The target is PTS sugar transporter subunit IIA: MTQLAGESAFCQQILQQMTLQPIGSQGMDMNAVLSAIVTAVPDEYVKDRLEVAQRLKKRLDLAPLGLPGSHLALLHTRTRAVSKCFFAIYDLAEPIAMTAMDQSKIMVKRQLLLLAPEDLPEASANVLGMISSFLVMSDQTLQLFESGNCQEIAAAIAQQYLGQVTQRLNQARGQS

The starting nanobody, numbered sequentially along its chain: EVQLVESGGGLVQAGGSLRLSCVASGITYPLPHMAWYRQPPGNERDWVATILNFKTFTADSVKGRFTVSRDNAKNTLYLQMNSLEPEDTATYYCWDFWREIWGQGTLVTVSS

This is the structural model for those sequences.
Amino acid sequence: MTQLAGESAFCQQILQQMTLQPIGSQGMDMNAVLSAIVTAVPDEYVKDRLEVAQRLKKRLDLAPLGLPGSHLALLHTRTRAVSKCFFAIYDLAEPIAMTAMDQSKIMVKRQLLLLAPEDLPEASANVLGMISSFLVMSDQTLQLFESGNCQEIAAAIAQQYLGQVTQRLNQARGQS
Amino acid sequence: EVQLVESGGGLVQAGGSLRLSCVASGITYPLPHMAWYRQPPGNERDWVATILNFKTFTADSVKGRFTVSRDNAKNTLYLQMNSLEPEDTATYYCWDFWREIWGQGTLVTVSS
Repeated sequence: MTQLAGESAFCQQILQQMTLQPIGSQGMDMNAVLSAIVTAVPDEYVKDRLEVAQRLKKRLDLAPLGLPGSHLALLHTRTRAVSKCFFAIYDLAEPIAMTAMDQSKIMVKRQLLLLAPEDLPEASANVLGMISSFLVMSDQTLQLFESGNCQEIAAAIAQQYLGQVTQRLNQARGQS
Repeated sequence: EVQLVESGGGLVQAGGSLRLSCVASGITYPLPHMAWYRQPPGNERDWVATILNFKTFTADSVKGRFTVSRDNAKNTLYLQMNSLEPEDTATYYCWDFWREIWGQGTLVTVSS
């Protein structure tokens, strides 16, 4: 139960922190947009911006982050150069071509960013795993992330997390 | 301390089948975004298949022969490989997109 309390506290923290804002992309490739995104991250979340940018570029090269059949990409890195978790959503002024996780080509209109410190507790990582599962749970949840505002997305994540906690508590009681 | 451990690799003759498993430990949720990659000897790591929650995607080179699936009760990702060809010889890795972790790999050798 200590891990569950830590999960709940972290979930609340990330939902209160998350932001959604437009970002310029006209005439830019993905590397240029990535640089602009890293520049926009507030100082309190990053120790070393250059390292974060380099990690994100390496992460993109390692495995595509676009979500197949959508206009979304999820850009994530876990590094010592990040001070605390930062979850942000960026609406691109112009769509950008990107490779999706199934190697297909998509046009990204909304970029999700998740930065995490290297020493992230497992409870926190589990919350991030839940968010990523929820993102692609159904066409309706994918559409919510594609077009929802920050409050709508945060409320839906909170509701999903609460439901999953309830299920886990019921399973633990049934298996004791 | 999340760990991914692959198993099920081995030596198989062309035309044969294997099922690879990737067991996730140290988690309280099923892993929603996972993939299989493979690294042929002396080559770069290639994408094989992706699972996003319950949707699956498979590389053209193995489509119709390989199937990715998941058993959430066991925290296990599977790769069913049928009609194996010598070109499928590689070390196969599972990958979790959110935690950016690889398994240790399991070697598949397909003899002619």

Every structure and binding outcome here comes from computation, and none has been measured.

Q: Is the N53G variant worth synthesizing if my goal is tighter binding?

A: Probably not; predicted binding is about the same. In CDR2, N53 rests against target V136, whereas glycine only grazes target S133 and V136, so the side chain seems to add little. The starting sequence remains the working design.

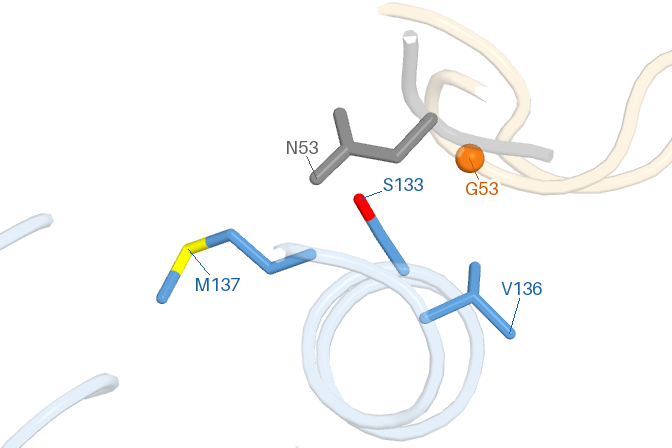
N53G, with the old side chain gray, the new residue orange and target S133, V136 and M137 blue. The close-ups each come from a single predicted structure, whose polar contacts are dashed; some don't hold up in repeat predictions, and the text doesn't count them.

Q: If the working design acquires P32D+W98N, which way would binding move?

A: Sharply upward, by prediction. In CDR1, D32 replaces proline's packing against target S132 and S133 with a hydrogen bond to S133. In CDR3, N98 keeps only target L128 from tryptophan's broad footprint. A polar partner may suit the serine, or less bulk may suit position 98; the effects are not separated. Both mutations carry forward.

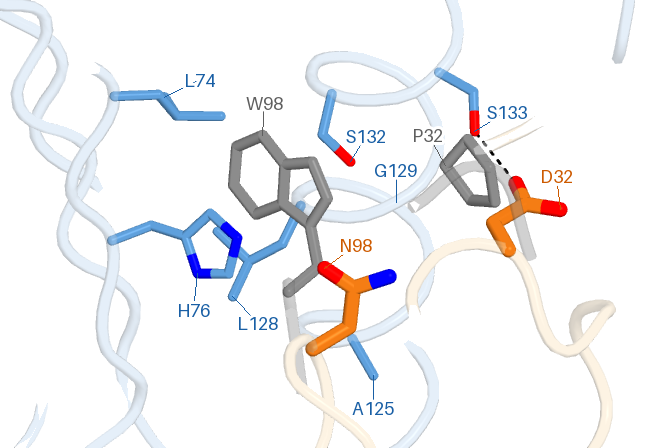
P32D+W98N near target H76, L128, S132 and S133.

Q: Does D32W+N53T favour or disfavour binding?

A: It disfavours predicted binding and is dropped. W32 lies against target G129 without aspartate's hydrogen bond to target S133, and T53 loses asparagine's bond to that serine's backbone. Losing both polar links may be the cost.

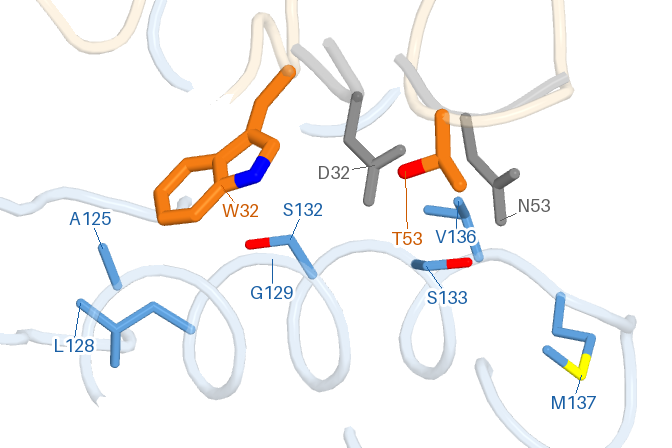
D32W+N53T near target G129, S133 and V136.

Q: Would the Y29G+E100N variant outcompete the working design?

A: No, it is predicted to lose heavily. In CDR1, G29 gives up tyrosine's contacts with target N126, G129 and M130. In CDR3, N100 loses a salt bridge to target R55 and hydrogen bonds to target T77 and R78. This variant alone cannot show which mutation is responsible.

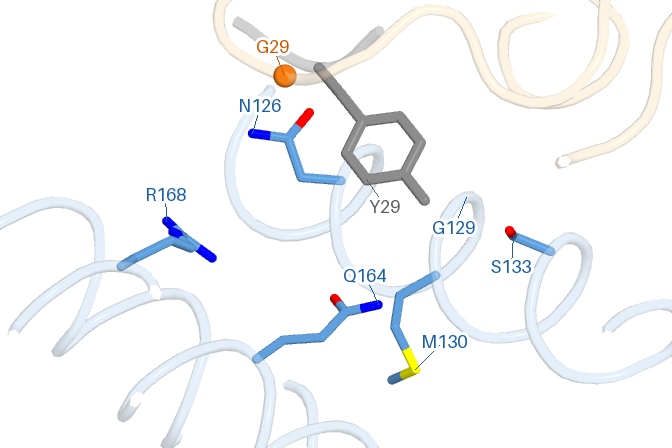
Y29G near target N126, G129 and M130.

Q: Might the L52E+F54M variant bind more poorly?

A: Yes, far poorer binding is expected, and no reliable bound arrangement emerges. In the working design's CDR2, L52 nestles against target M101, S132 and V136, while F54 has no consistent partner. Putting a charge into that largely nonpolar patch is the likelier problem, though it is not tested alone.

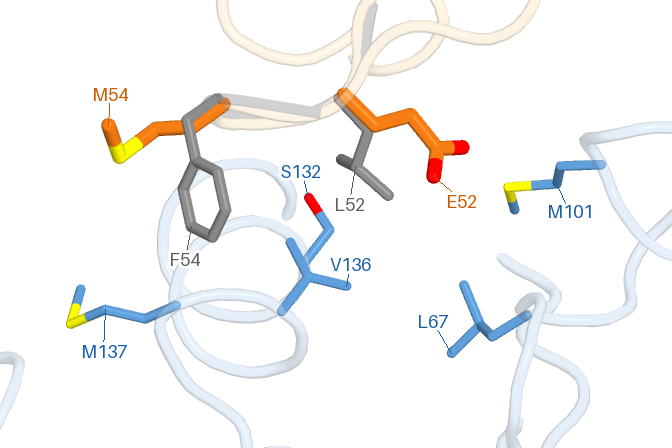
L52E+F54M laid onto the earlier pose, near target M101, S132 and V136.

Q: Is N53T+N98T worth making for tighter binding?

A: No, it is predicted to bind much worse. T53 leaves target S133 for M137, and T98 exchanges packing against target L128 for a backbone hydrogen bond to target H76. The nanobody shifts, and its T28 and Y37 lose hydrogen bonds, suggesting a disruption that spreads beyond the mutated sites.

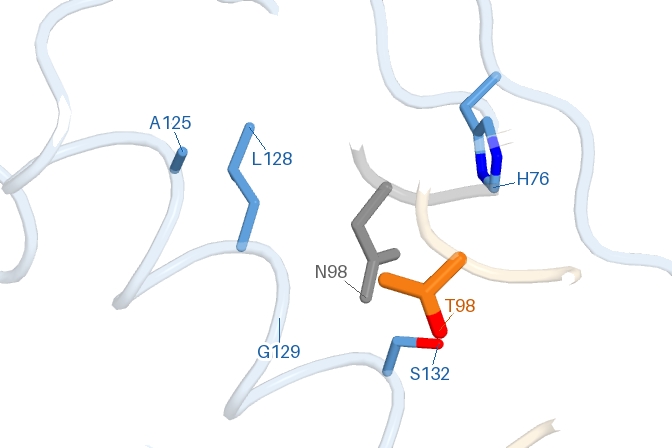
N98T near target H76, A125 and L128.

Q: Suppose the working design gains F54L+F97V: where does binding go?

A: Downward, according to the model. Position 54 still has no regular partner. In CDR3, V97 gains a backbone hydrogen bond to target H76 but loses the ring's contact with target R59 and A63. Valine may offer R59 too little, being both short and uncharged.

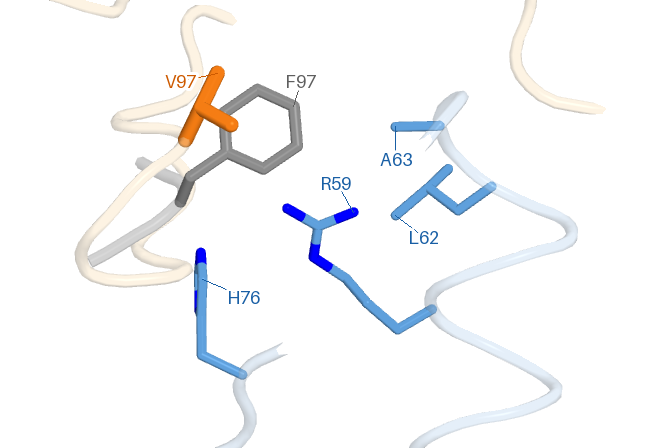
F97V near target R59, A63 and H76.

Q: Does Y29G alone favour or disfavour binding?

A: It favours predicted binding and joins the working design. Glycine merely brushes target E122 and N126, while binder T28 gains packing against E122. Removing the ring may let CDR1 settle more comfortably. This also points to E100N, alone or in combination, as the cause of the earlier Y29G+E100N loss.

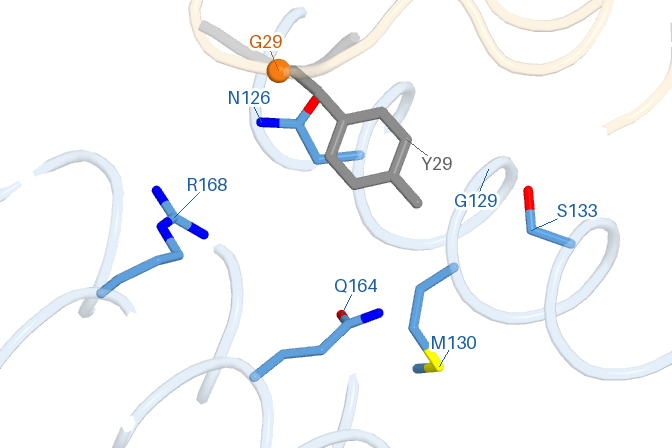
Y29G beside target N126, G129 and M130.

Q: Would K55R+F97E+N98I outcompete the working design?

A: Yes, it is predicted to, and all three mutations carry forward. Binder R55 in CDR2 now leans on target V136. E97 keeps contact with target R59 and adds a salt bridge to it, while I98 covers target A125, L128 and G129. Both CDR3 residues hydrogen-bond to target H76 through their backbones. Charge pairing and a compact nonpolar fit plausibly help, but no single mutation can take the credit.

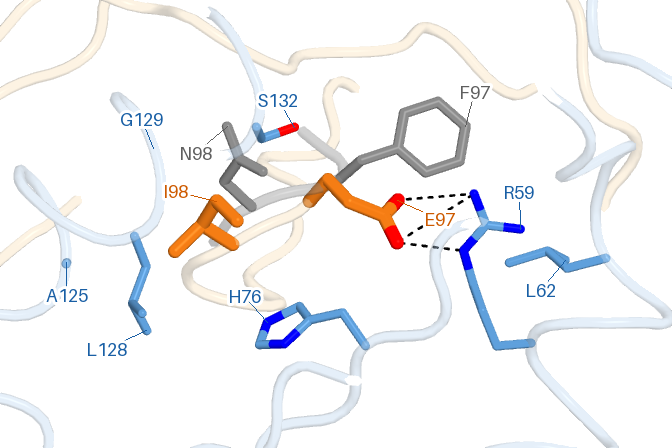
F97E+N98I near target R59, H76, A125 and L128.

Q: Might F57L+E100R be expected to weaken binding?

A: Yes, a large drop is expected, with no dependable model of the complex. The mutations remove a CDR2 ring that covers target P68, M101 and D102, and reverse the charge facing target R55. Lost packing, repulsion between arginines or both could be responsible.

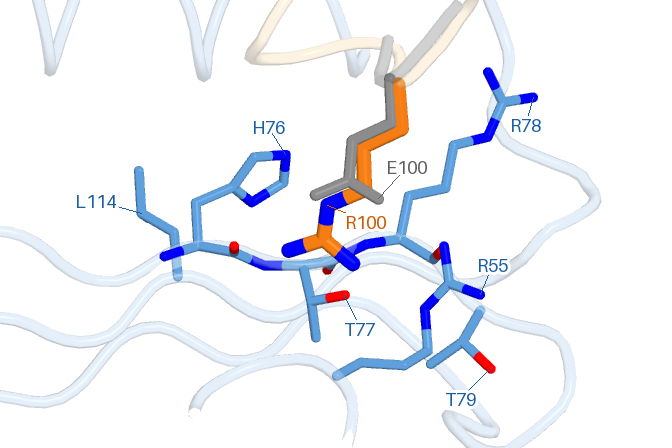
E100R laid onto the earlier pose, near target R55, T77 and R78.

Q: For tighter binding, is N53G+E100Q worth synthesizing?

A: Yes, likely; predicted binding improves, and this becomes the working design. Q100 gives up the salt bridge to target R55 but lies along target H76, T77 and R78. G53 surrenders its hydrogen bonds to target S133, while binder D32 regains one. The salt bridge appears dispensable. N53G was neutral earlier, but in a different background, so either mutation may contribute.

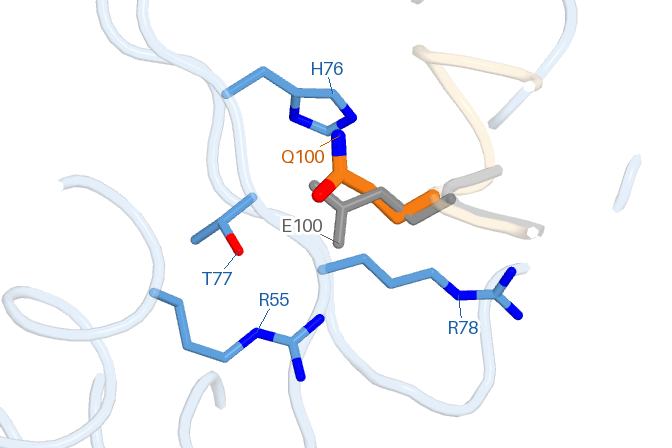
E100Q near target R55, H76, T77 and R78.

Q: If D32V+F57Y is added, which direction does binding take?

A: Probably neither; the prediction stays flat, and the working design stands. V32 touches target G129 and S133 without the hydrogen bond, and Y57 keeps phenylalanine's three partners. Both sites seem to tolerate replacements of similar size, unless opposing effects cancel.

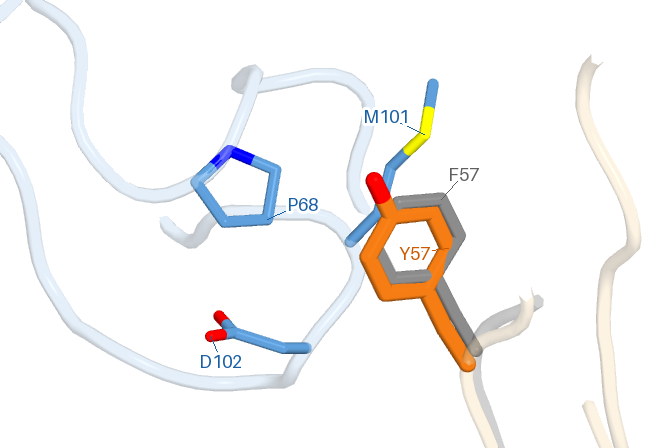
F57Y near target P68, M101 and D102.

Q: Does E97D+Q100N help or hinder binding?

A: It hinders predicted binding. Each side chain shortens by one carbon. D97 keeps the salt bridge to target R59 but no longer packs against it, N100 retains only target R78, and binder I98 loses its backbone bond to target H76. The same chemistry with less reach apparently seats CDR3 less well.

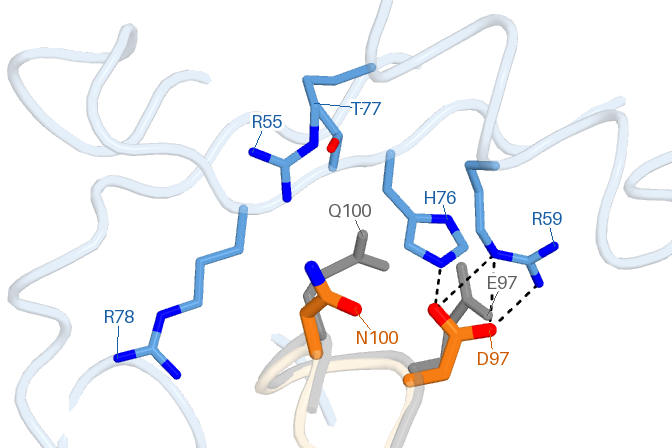
E97D+Q100N near target R59, H76 and R78.

Q: Would F57Y+E97D+Q100N beat the working design to the target?

A: No, it is expected to lose. Y57 preserves the ring's contacts, and binder R55 gains a salt bridge to target D139. However, D97 again loses packing against target R59, N100 makes only glancing contact, and binder I98 loses its bond to target H76. The shortened pair is the likely cause.

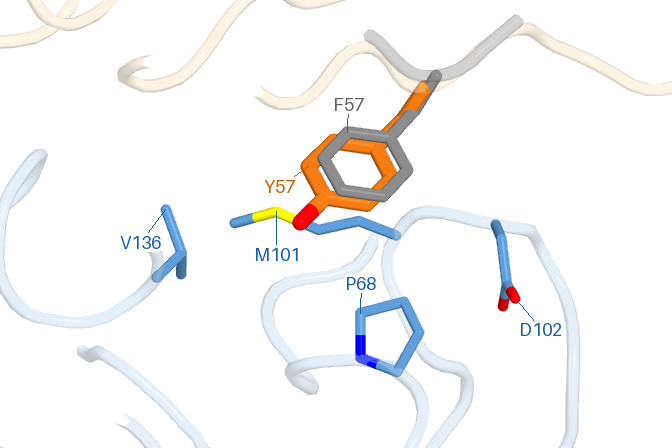
F57Y beside target P68, M101, D102 and V136.

Q: Might the Q100S variant bind more poorly?

A: No; predicted binding is similar, and the working design keeps Q100. Serine retains target R78 but lets go of target H76 and T77, while binder E97 gains packing against H76. Length at position 100 thus seems unnecessary, casting suspicion on E97D in the two preceding variants without clearing asparagine.

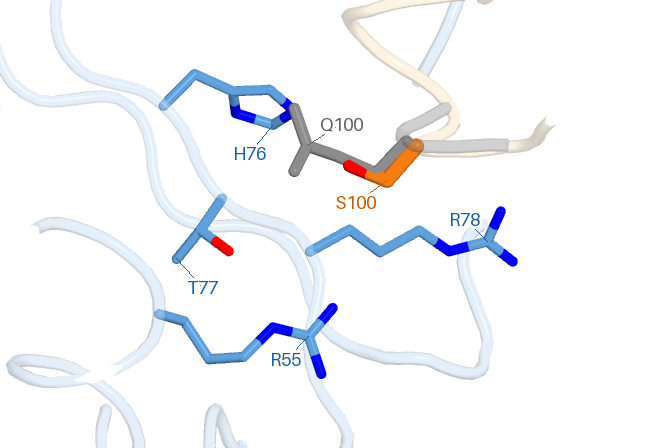
Q100S near target H76, T77 and R78.

Q: Is T28P+W95Y+Q100F worth making to tighten binding?

A: No, weaker binding is predicted. In CDR1, proline loses threonine's hydrogen bonds to target Q3 and N126. In CDR3, Y95 loses an already faint contact with target R59, while F100 keeps glutamine's partners. The missing bonds may matter, as may the loosened hold of binder E97 and I98 on target R59 and H76.

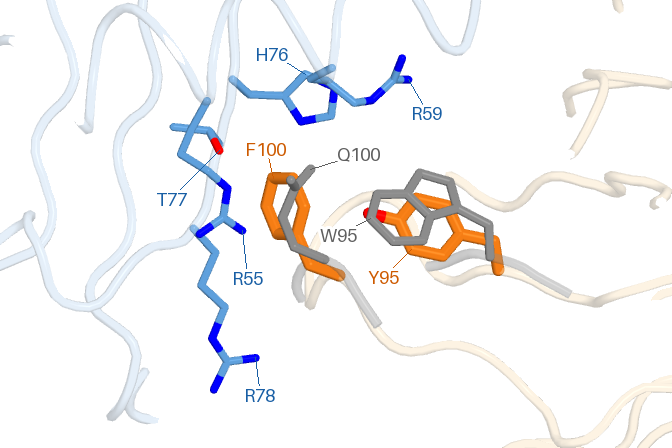
W95Y+Q100F near target R59, H76, T77 and R78.

Q: Were the working design to acquire I27N+D32R+Q100L, how would binding move?

A: Downward, by prediction. Position 27 in CDR1 still skims target E122, and L100 keeps glutamine's partners. R32 reaches further, adding target M130 and Q164, but binder T28 loses both hydrogen bonds and binder V2 leaves target E122. Bulk at position 32 may unsettle CDR1, as the D32W variant also suggests.

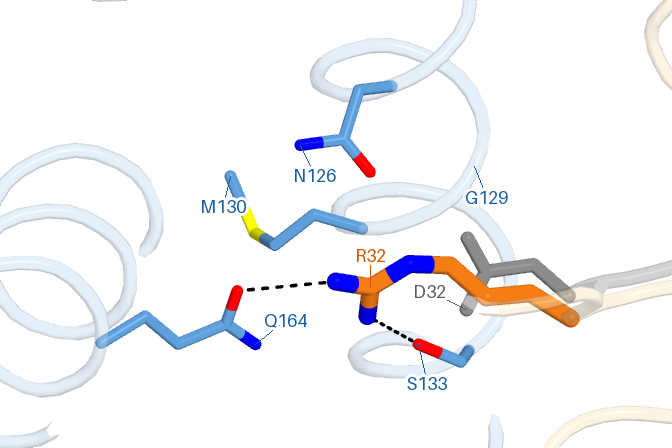
D32R near target G129, M130, S133 and Q164.

The best design carries Y29G+P32D+N53G+K55R+F97E+W98I+E100Q and is predicted to bind far better than the start, with a confidently modelled interface: EVQLVESGGGLVQAGGSLRLSCVASGITGPLDHMAWYRQPPGNERDWVATILGFRTFTADSVKGRFTVSRDNAKNTLYLQMNSLEPEDTATYYCWDEIRQIWGQGTLVTVSS

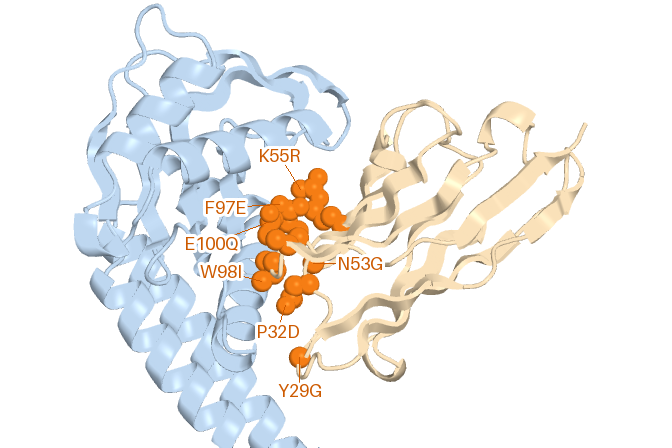
The final complex, with the target pale blue, the binder pale orange and side chains that differ from the start as orange spheres.

In CDR3, the predictions favour glutamate at 97 against target R59 and a compact nonpolar residue at 98 against target A125, L128 and G129, with both backbones bonding to target H76. Binder R99 pairs with target E122, and glutamine or serine suits position 100. In CDR2, they favour leucine at 52 against target M101 and V136, and an aromatic ring at 57 over target P68. In CDR1, they favour threonine at 28 bonding to target Q3 and N126, glycine at 29 and a small side chain at 32. Framework residues Y37, W47 and W102 complete the interface around target L62 and A63.

The predictions discourage charge at 52, bulk at 32, proline at 28, threonine at 53, leucine at 57, valine or aspartate at 97, and arginine or asparagine at 100. Each of these appears only alongside other mutations, so each warning is an inference.